Student: The target is an HTH arsR-type domain-containing protein: MASSPPTPPPSDPSGQYSFEGIDRVLHEKARLGILTSLLAHRDGLVFGTLRDLCTLTDGNLSRHLTTLQEAGLVEIWKGYKGRRPQTLVRLTTDGRKRFLEYLNLLESIVASALSVATPEQKAEPTPKERVGWSPA

The starting nanobody, numbered sequentially along its chain, is: QVQLVETGGGLVQAGGSLRLSCATSGFTVSSYTMGWYRQAPGKERELVASIGPDDLMLYADSVKGRFTISRDNAKNTISLEMNSLKPDDTAVYYCNIDDTSGNRYSNWGQGTQVTVSS

Here is the predicted structure of the unmutated complex.
Amino acid sequence: MASSPPTPPPSDPSGQYSFEGIDRVLHEKARLGILTSLLAHRDGLVFGTLRDLCTLTDGNLSRHLTTLQEAGLVEIWKGYKGRRPQTLVRLTTDGRKRFLEYLNLLESIVASALSVATPEQKAEPTPKERVGWSPA
Amino acid sequence: QVQLVETGGGLVQAGGSLRLSCATSGFTVSSYTMGWYRQAPGKERELVASIGPDDLMLYADSVKGRFTISRDNAKNTISLEMNSLKPDDTAVYYCNIDDTSGNRYSNWGQGTQVTVSS
């Protein structure tokens, strides 16, 4: 008497919502802001500018940059502006590629979540004010 | 047409000094981040130092404290003062625009050889 091989499982694989492809180094609020800022500035950003764009403290930014550098996502250059020490941060080639892959993964997750929510009535937010002017 | 001409290389003993110069035409050096690069035999070309329009100067860890980049806007040149030279600094040195546009790696000059003997 053979116990038969199991029927094919339902199409719901184990770990469907574990999101194993999400890289924890990339999936963090402050680091998302840092990486997005660097994506927009191909030549890099100096520490103070990056701190201000991301609304981080010096210590907090420094800690995140260490994590990103150790992961190979950013490179850090030291130098001067006049006599003032400066630190420049920019994405590595690999870091740019990995961050874009991460964004594509998030897009998939958003699309999947939205497909499960339809045709459920999504509450449109209360009407937003429309700005219908163009500057001269 | 963009042109980049590197000069000032030569043979020096370890601990010695050299000053490289980069004559440019076809663009205004003060409008771009400009870099000095080097390529040793069998290695990839690497950025050594850069200077931006805002005078931000950056250095690779291997040369920090020994090399100084500068720009002369009136002459449209950049320079690299190299002190305390080591045999590991032996390479062909190039200047170029240091950005991610195609110009950084498509408009290389002939370079200038720096050889540091022990």

Tutor: All structures and binding changes here are computational predictions, not experimental observations.

Student: The first variant combines D54R, D55Q, L56K and L58F in the binder's CDR2. D54 forms a salt bridge with target K81, D55 grazes Y80, K81 and G82, L56 rests on Q86, and L58 on W77 and L88. What happens?

Tutor: Predicted binding is reduced, and no reliable pose emerges. Replacing an acid with arginine beside K81 could cause repulsion, but no single change can be blamed.

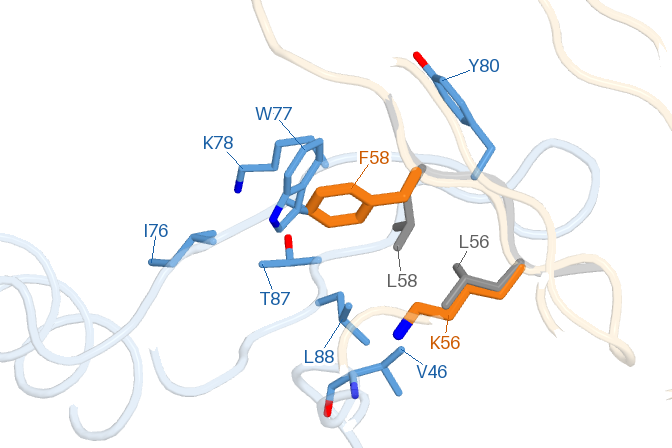
L58F and L56K laid onto the earlier pose near target W77, Y80 and L88, with old side chains gray, new ones orange and target residues blue. Dashes in these pictures mark polar contacts in a single prediction; the description keeps to bonds found in a majority of the models.

Student: What about T100Q in CDR3, where threonine lies against target R42?

Tutor: It is predicted to be tolerated, with no real gain. Glutamine meets D43 and R90 instead, apparently trading one polar contact area for another. The starting design remains the reference.

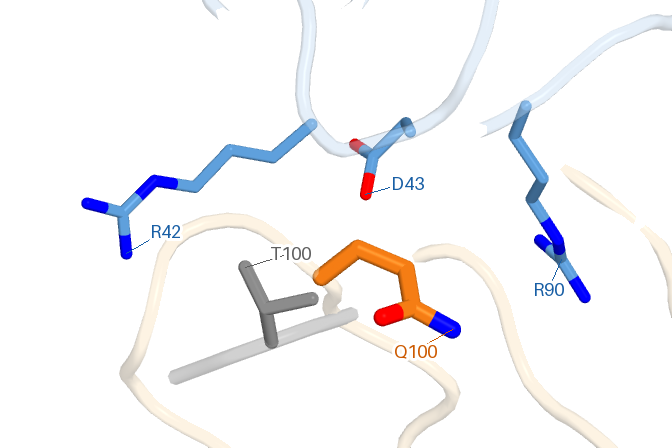
T100Q with target R42, D43 and R90.

Student: And L56S, at the leucine touching target Q86?

Tutor: This variant is expected to be a weaker binder, and its placement is uncertain. Serine is probably too short to cover the surface that leucine does.

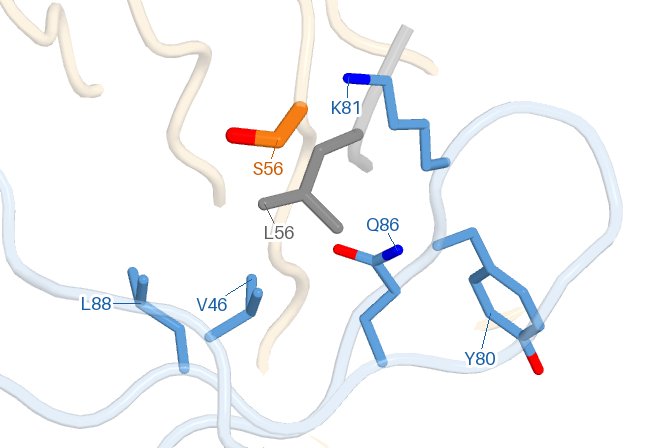
L56S near target V46, Q86 and L88.

Student: L58S makes the same swap at the leucine against target W77 and L88.

Tutor: That is predicted to impair binding, leaving no dependable pose. Those strand residues offer a hydrophobic surface, which a small hydroxyl side chain would cover poorly.

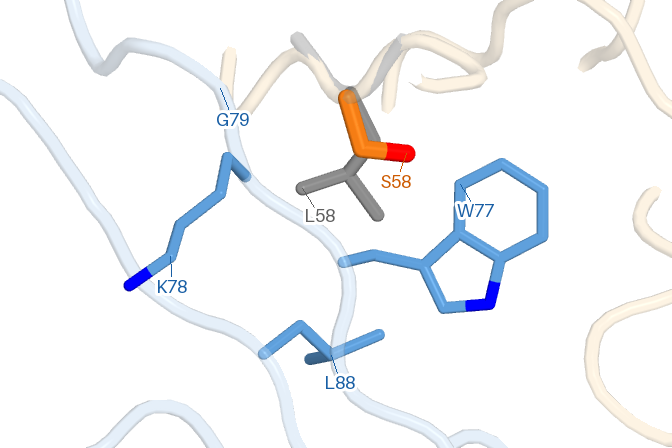
L58S superimposed on the earlier pose, beside target W77 and L88.

Student: How does L56Q do, with glutamine replacing the leucine on target Q86?

Tutor: It is predicted to destabilize the complex, and its contacts are unclear. Glutamine has more reach than serine, so length alone seems insufficient; leucine's nonpolar character may matter.

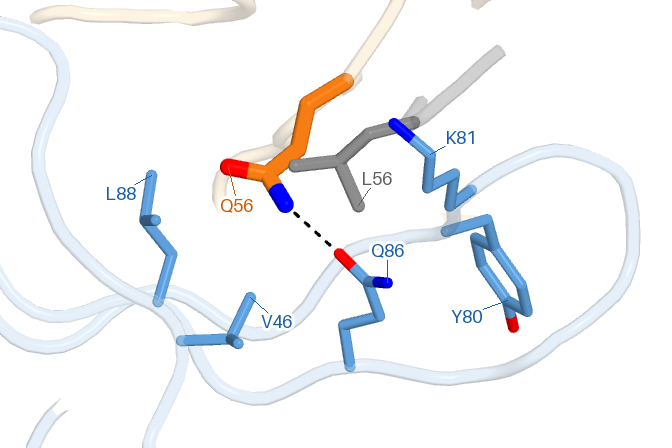
L56Q near target Y80, Q86 and L88.

Student: Next come L58N, Y59K, D98E and D99E. L58 contacts target W77 and L88, and Y59 hydrogen-bonds to K78, backbone to backbone. In CDR3, both aspartates brush D43, and D98 also brushes R90.

Tutor: Together they are predicted to be damaging, with no settled pose. A polar residue at 58 is a plausible cause, given L58S, but the other changes may contribute.

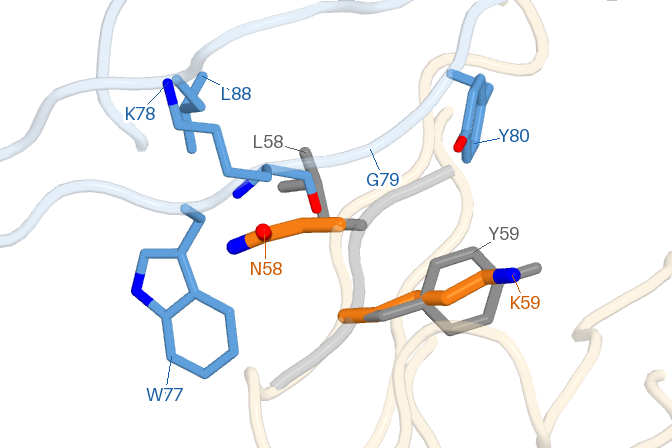
L58N and Y59K laid onto the earlier pose, near target W77, K78 and L88.

Student: What if L58H puts a ring where leucine meets target W77 and L88?

Tutor: Predicted binding is reduced, and the binder cannot be placed reliably. Histidine's flat, polar ring is probably a poor substitute for an aliphatic side chain here.

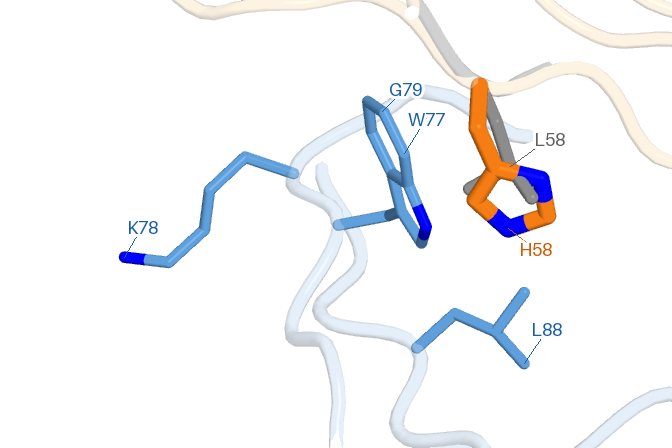
L58H with target W77 and L88.

Student: L56I swaps the leucine on target Q86 for its isomer.

Tutor: It is expected to be a weaker binder, without a trustworthy pose. Isoleucine is similarly hydrophobic but branches nearer the backbone, which suggests that shape matters too.

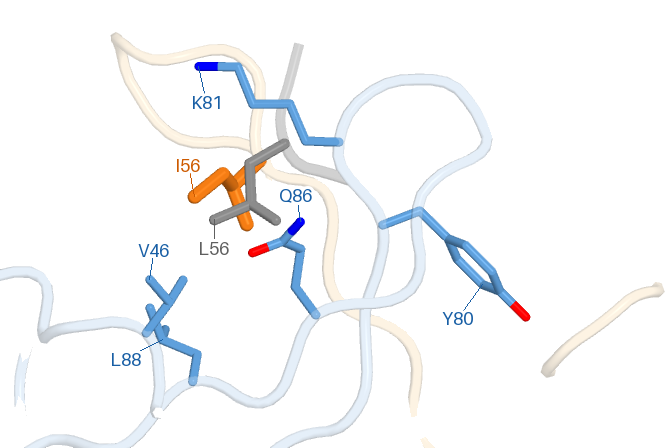
L56I near target V46, Q86 and L88.

Student: What of Y59R, at the CDR2 residue whose backbone bonds to target K78?

Tutor: It is predicted to improve binding and becomes the reference. Arginine keeps the backbone bond and also lies against K78. Both are positive, so the benefit may come from contact along their hydrocarbon stems.

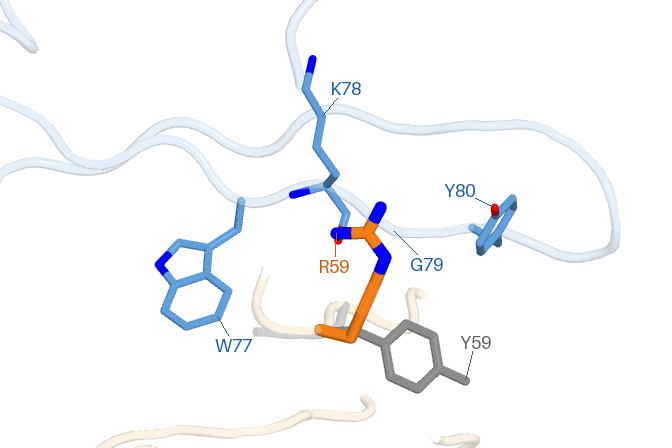
Y59R beside target K78 and Y80.

Student: On that background, L58K puts lysine in place of the leucine against target W77 and L88.

Tutor: Predicted binding is greatly reduced, and no clear pose remains. Burying a charge against that hydrophobic patch would likely be costly.

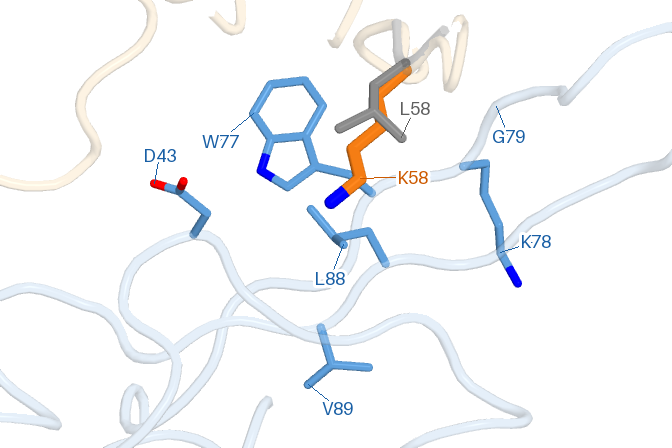
L58K superimposed on the earlier pose, near target W77 and L88.

Student: Now T33P, R59Y, G102R and N103R. R59 has its backbone bond and packing with target K78, while T33 in CDR1 and G102 and N103 in CDR3 have no steady contacts.

Tutor: The combination is predicted to be advantageous and is the new reference, with tyrosine back at 59. Y59 keeps the backbone bond, P33 grazes D43, and R103 finds no steady partner. R102 forms a salt bridge with D43 and leans on R42 despite their like charges. Binder K64 gains contact with K78 and Y80, while D54 loses its salt bridge to K81. The new charge pair may help, but no change is isolated.

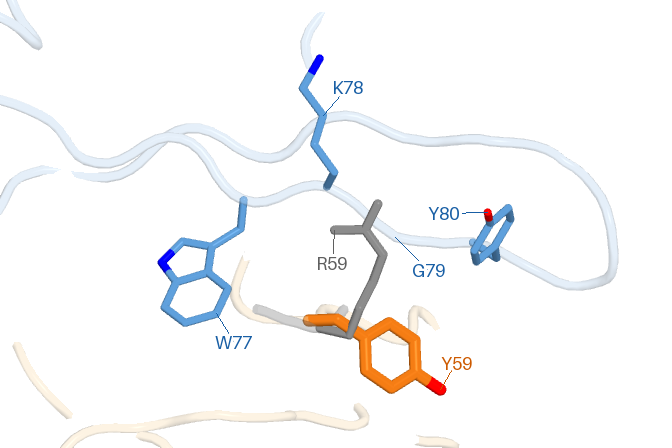
R59Y with target K78 and Y80.

Student: What does L58K do in this reference, where leucine still sits on target W77 and L88?

Tutor: Again it is predicted to be severely damaging, with no reliable pose. The changes elsewhere apparently cannot offset a charge at this spot.

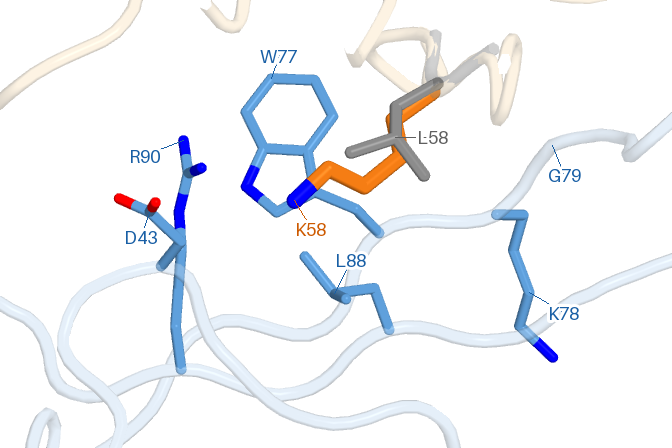
L58K laid onto the earlier pose, near target W77, L88 and R90.

Student: Take D54W, L56V, M57Y and D99Q. D54 now only skims target K81, L56 touches Q86, M57 pairs its backbone with Y80, and D99 has no steady contact.

Tutor: This is expected to be a far weaker binder, and its contacts are unresolved. Valine branches early like isoleucine and may fit poorly, though the added aromatic bulk could also interfere.

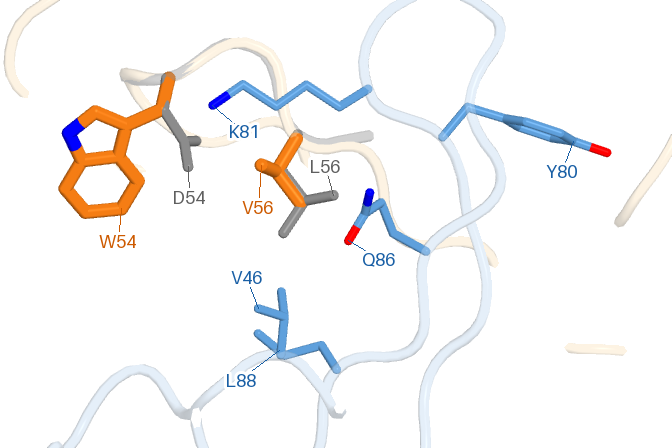
L56V and D54W laid onto the earlier pose, near target K81, Q86 and L88.

Student: And D54N, D55G, M57T and S101G? The aspartates lightly touch target K81, D55 also Y80. M57 has its backbone bond to Y80, and S101 hydrogen-bonds with R42.

Tutor: They are predicted to destabilize the complex greatly, leaving the pose undefined. The variant removes acids near a lysine and serine's hydroxyl, while the glycines may loosen the loops. These effects cannot be separated.

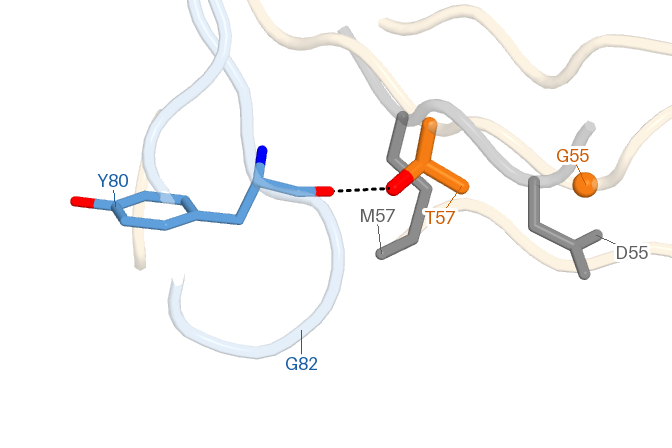
M57T and D55G near target Y80 and G82.

Student: G52L adds a side chain at a CDR2 position with no steady target contact.

Tutor: Predicted binding is improved, and this becomes the reference. L52 itself only grazes D43, but P33 now rests against D43, and D54 meets K81 with packing and a backbone hydrogen bond. R102 loses its D43 salt bridge and its packing on R42. The benefit may be indirect, with leucine settling the neighboring loops.

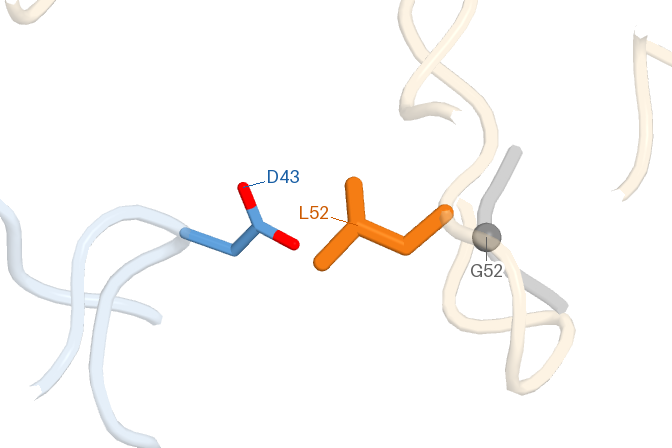
G52L beside target D43.

Student: What about L56W, now that this leucine touches both target Q86 and L88?

Tutor: It is predicted to impair binding severely, with no convincing pose. Tryptophan is probably too large for a site that seems particular about shape.

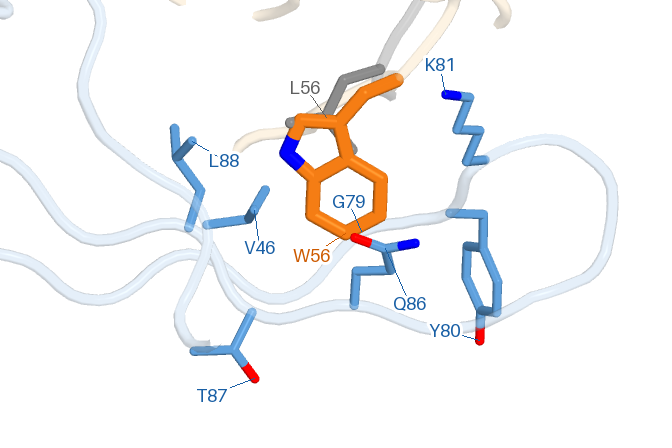
L56W near target Y80, Q86 and L88.

Student: And L58P, putting proline at the position on target W77 and L88?

Tutor: Predicted binding is essentially unchanged, so the reference keeps leucine. Proline maintains both contacts, and binder L56 gains one with V46. Its compact hydrocarbon ring presumably supplies the nonpolar surface this patch favors.

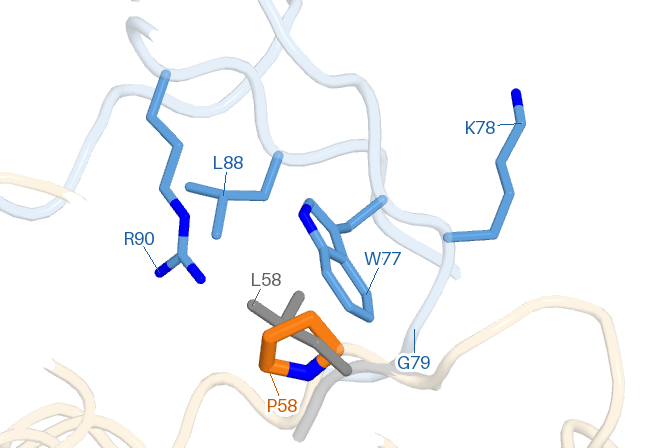
L58P with target W77 and L88.

Student: Then L56E, T100D, S101N and R102W. L56 lies on target Q86 and L88. T100 packs against R90 and hydrogen-bonds with it and T93, S101 packs and hydrogen-bonds with R96, and R102 brushes R42.

Tutor: Predicted binding is sharply reduced, and no pose is dependable. Glutamate puts a charge at the sensitive position 56, and the other changes may disturb CDR3's hydrogen bonds, so the cause remains uncertain.

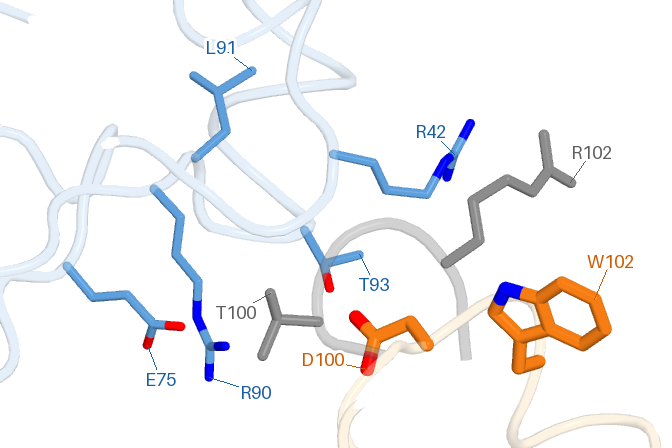
R102W and T100D laid onto the earlier pose, near target R42, R90 and T93.

Student: Which design comes out best overall?

Tutor: The one carrying T33P, G52L, G102R and N103R. It is expected to be a much stronger binder than the start, and its modelled interface is confident: QVQLVETGGGLVQAGGSLRLSCATSGFTVSSYPMGWYRQAPGKERELVASILPDDLMLYADSVKGRFTISRDNAKNTISLEMNSLKPDDTAVYYCNIDDTSRRRYSNWGQGTQVTVSS

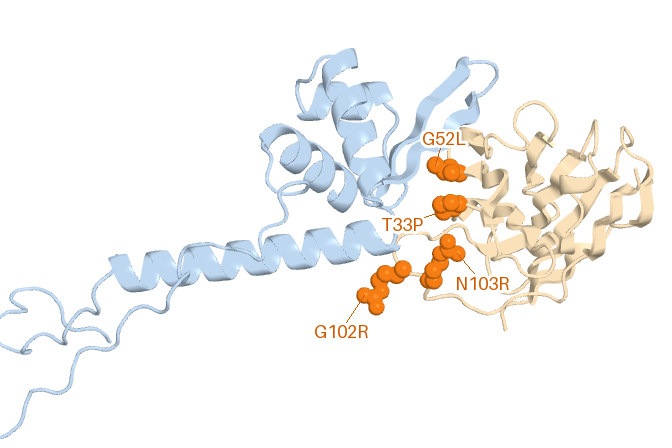
The final complex, with the target pale blue, the binder pale orange and side chains that differ from the start as orange spheres.

Student: So what does this target want from a binder?

Tutor: The predictions favor CDR2 lying along the target's strand, with binder M57 and Y59 pairing their backbones with Y80 and K78. Position 59 accepts tyrosine or arginine. Position 58 wants a compact nonpolar side chain, leucine or proline, against W77 and L88, while framework L47 and A60 also cover W77 and K64 rests on K78 and Y80. At 56, against Q86 and L88, leucine is favored over every single replacement tried, and leucine beats glycine at 52.

Around that core, the model places polar partners at the target's basic residues: binder D54 and D98 form salt bridges with K81 and R90, and T100 and S101 hydrogen-bond with R90 and R96. Binder P33 sits on D43. The individual value of these contacts is less certain.

The predictions argue against polar or charged side chains at 58, especially lysine, and against shrinking, enlarging or rebranching the leucine at 56.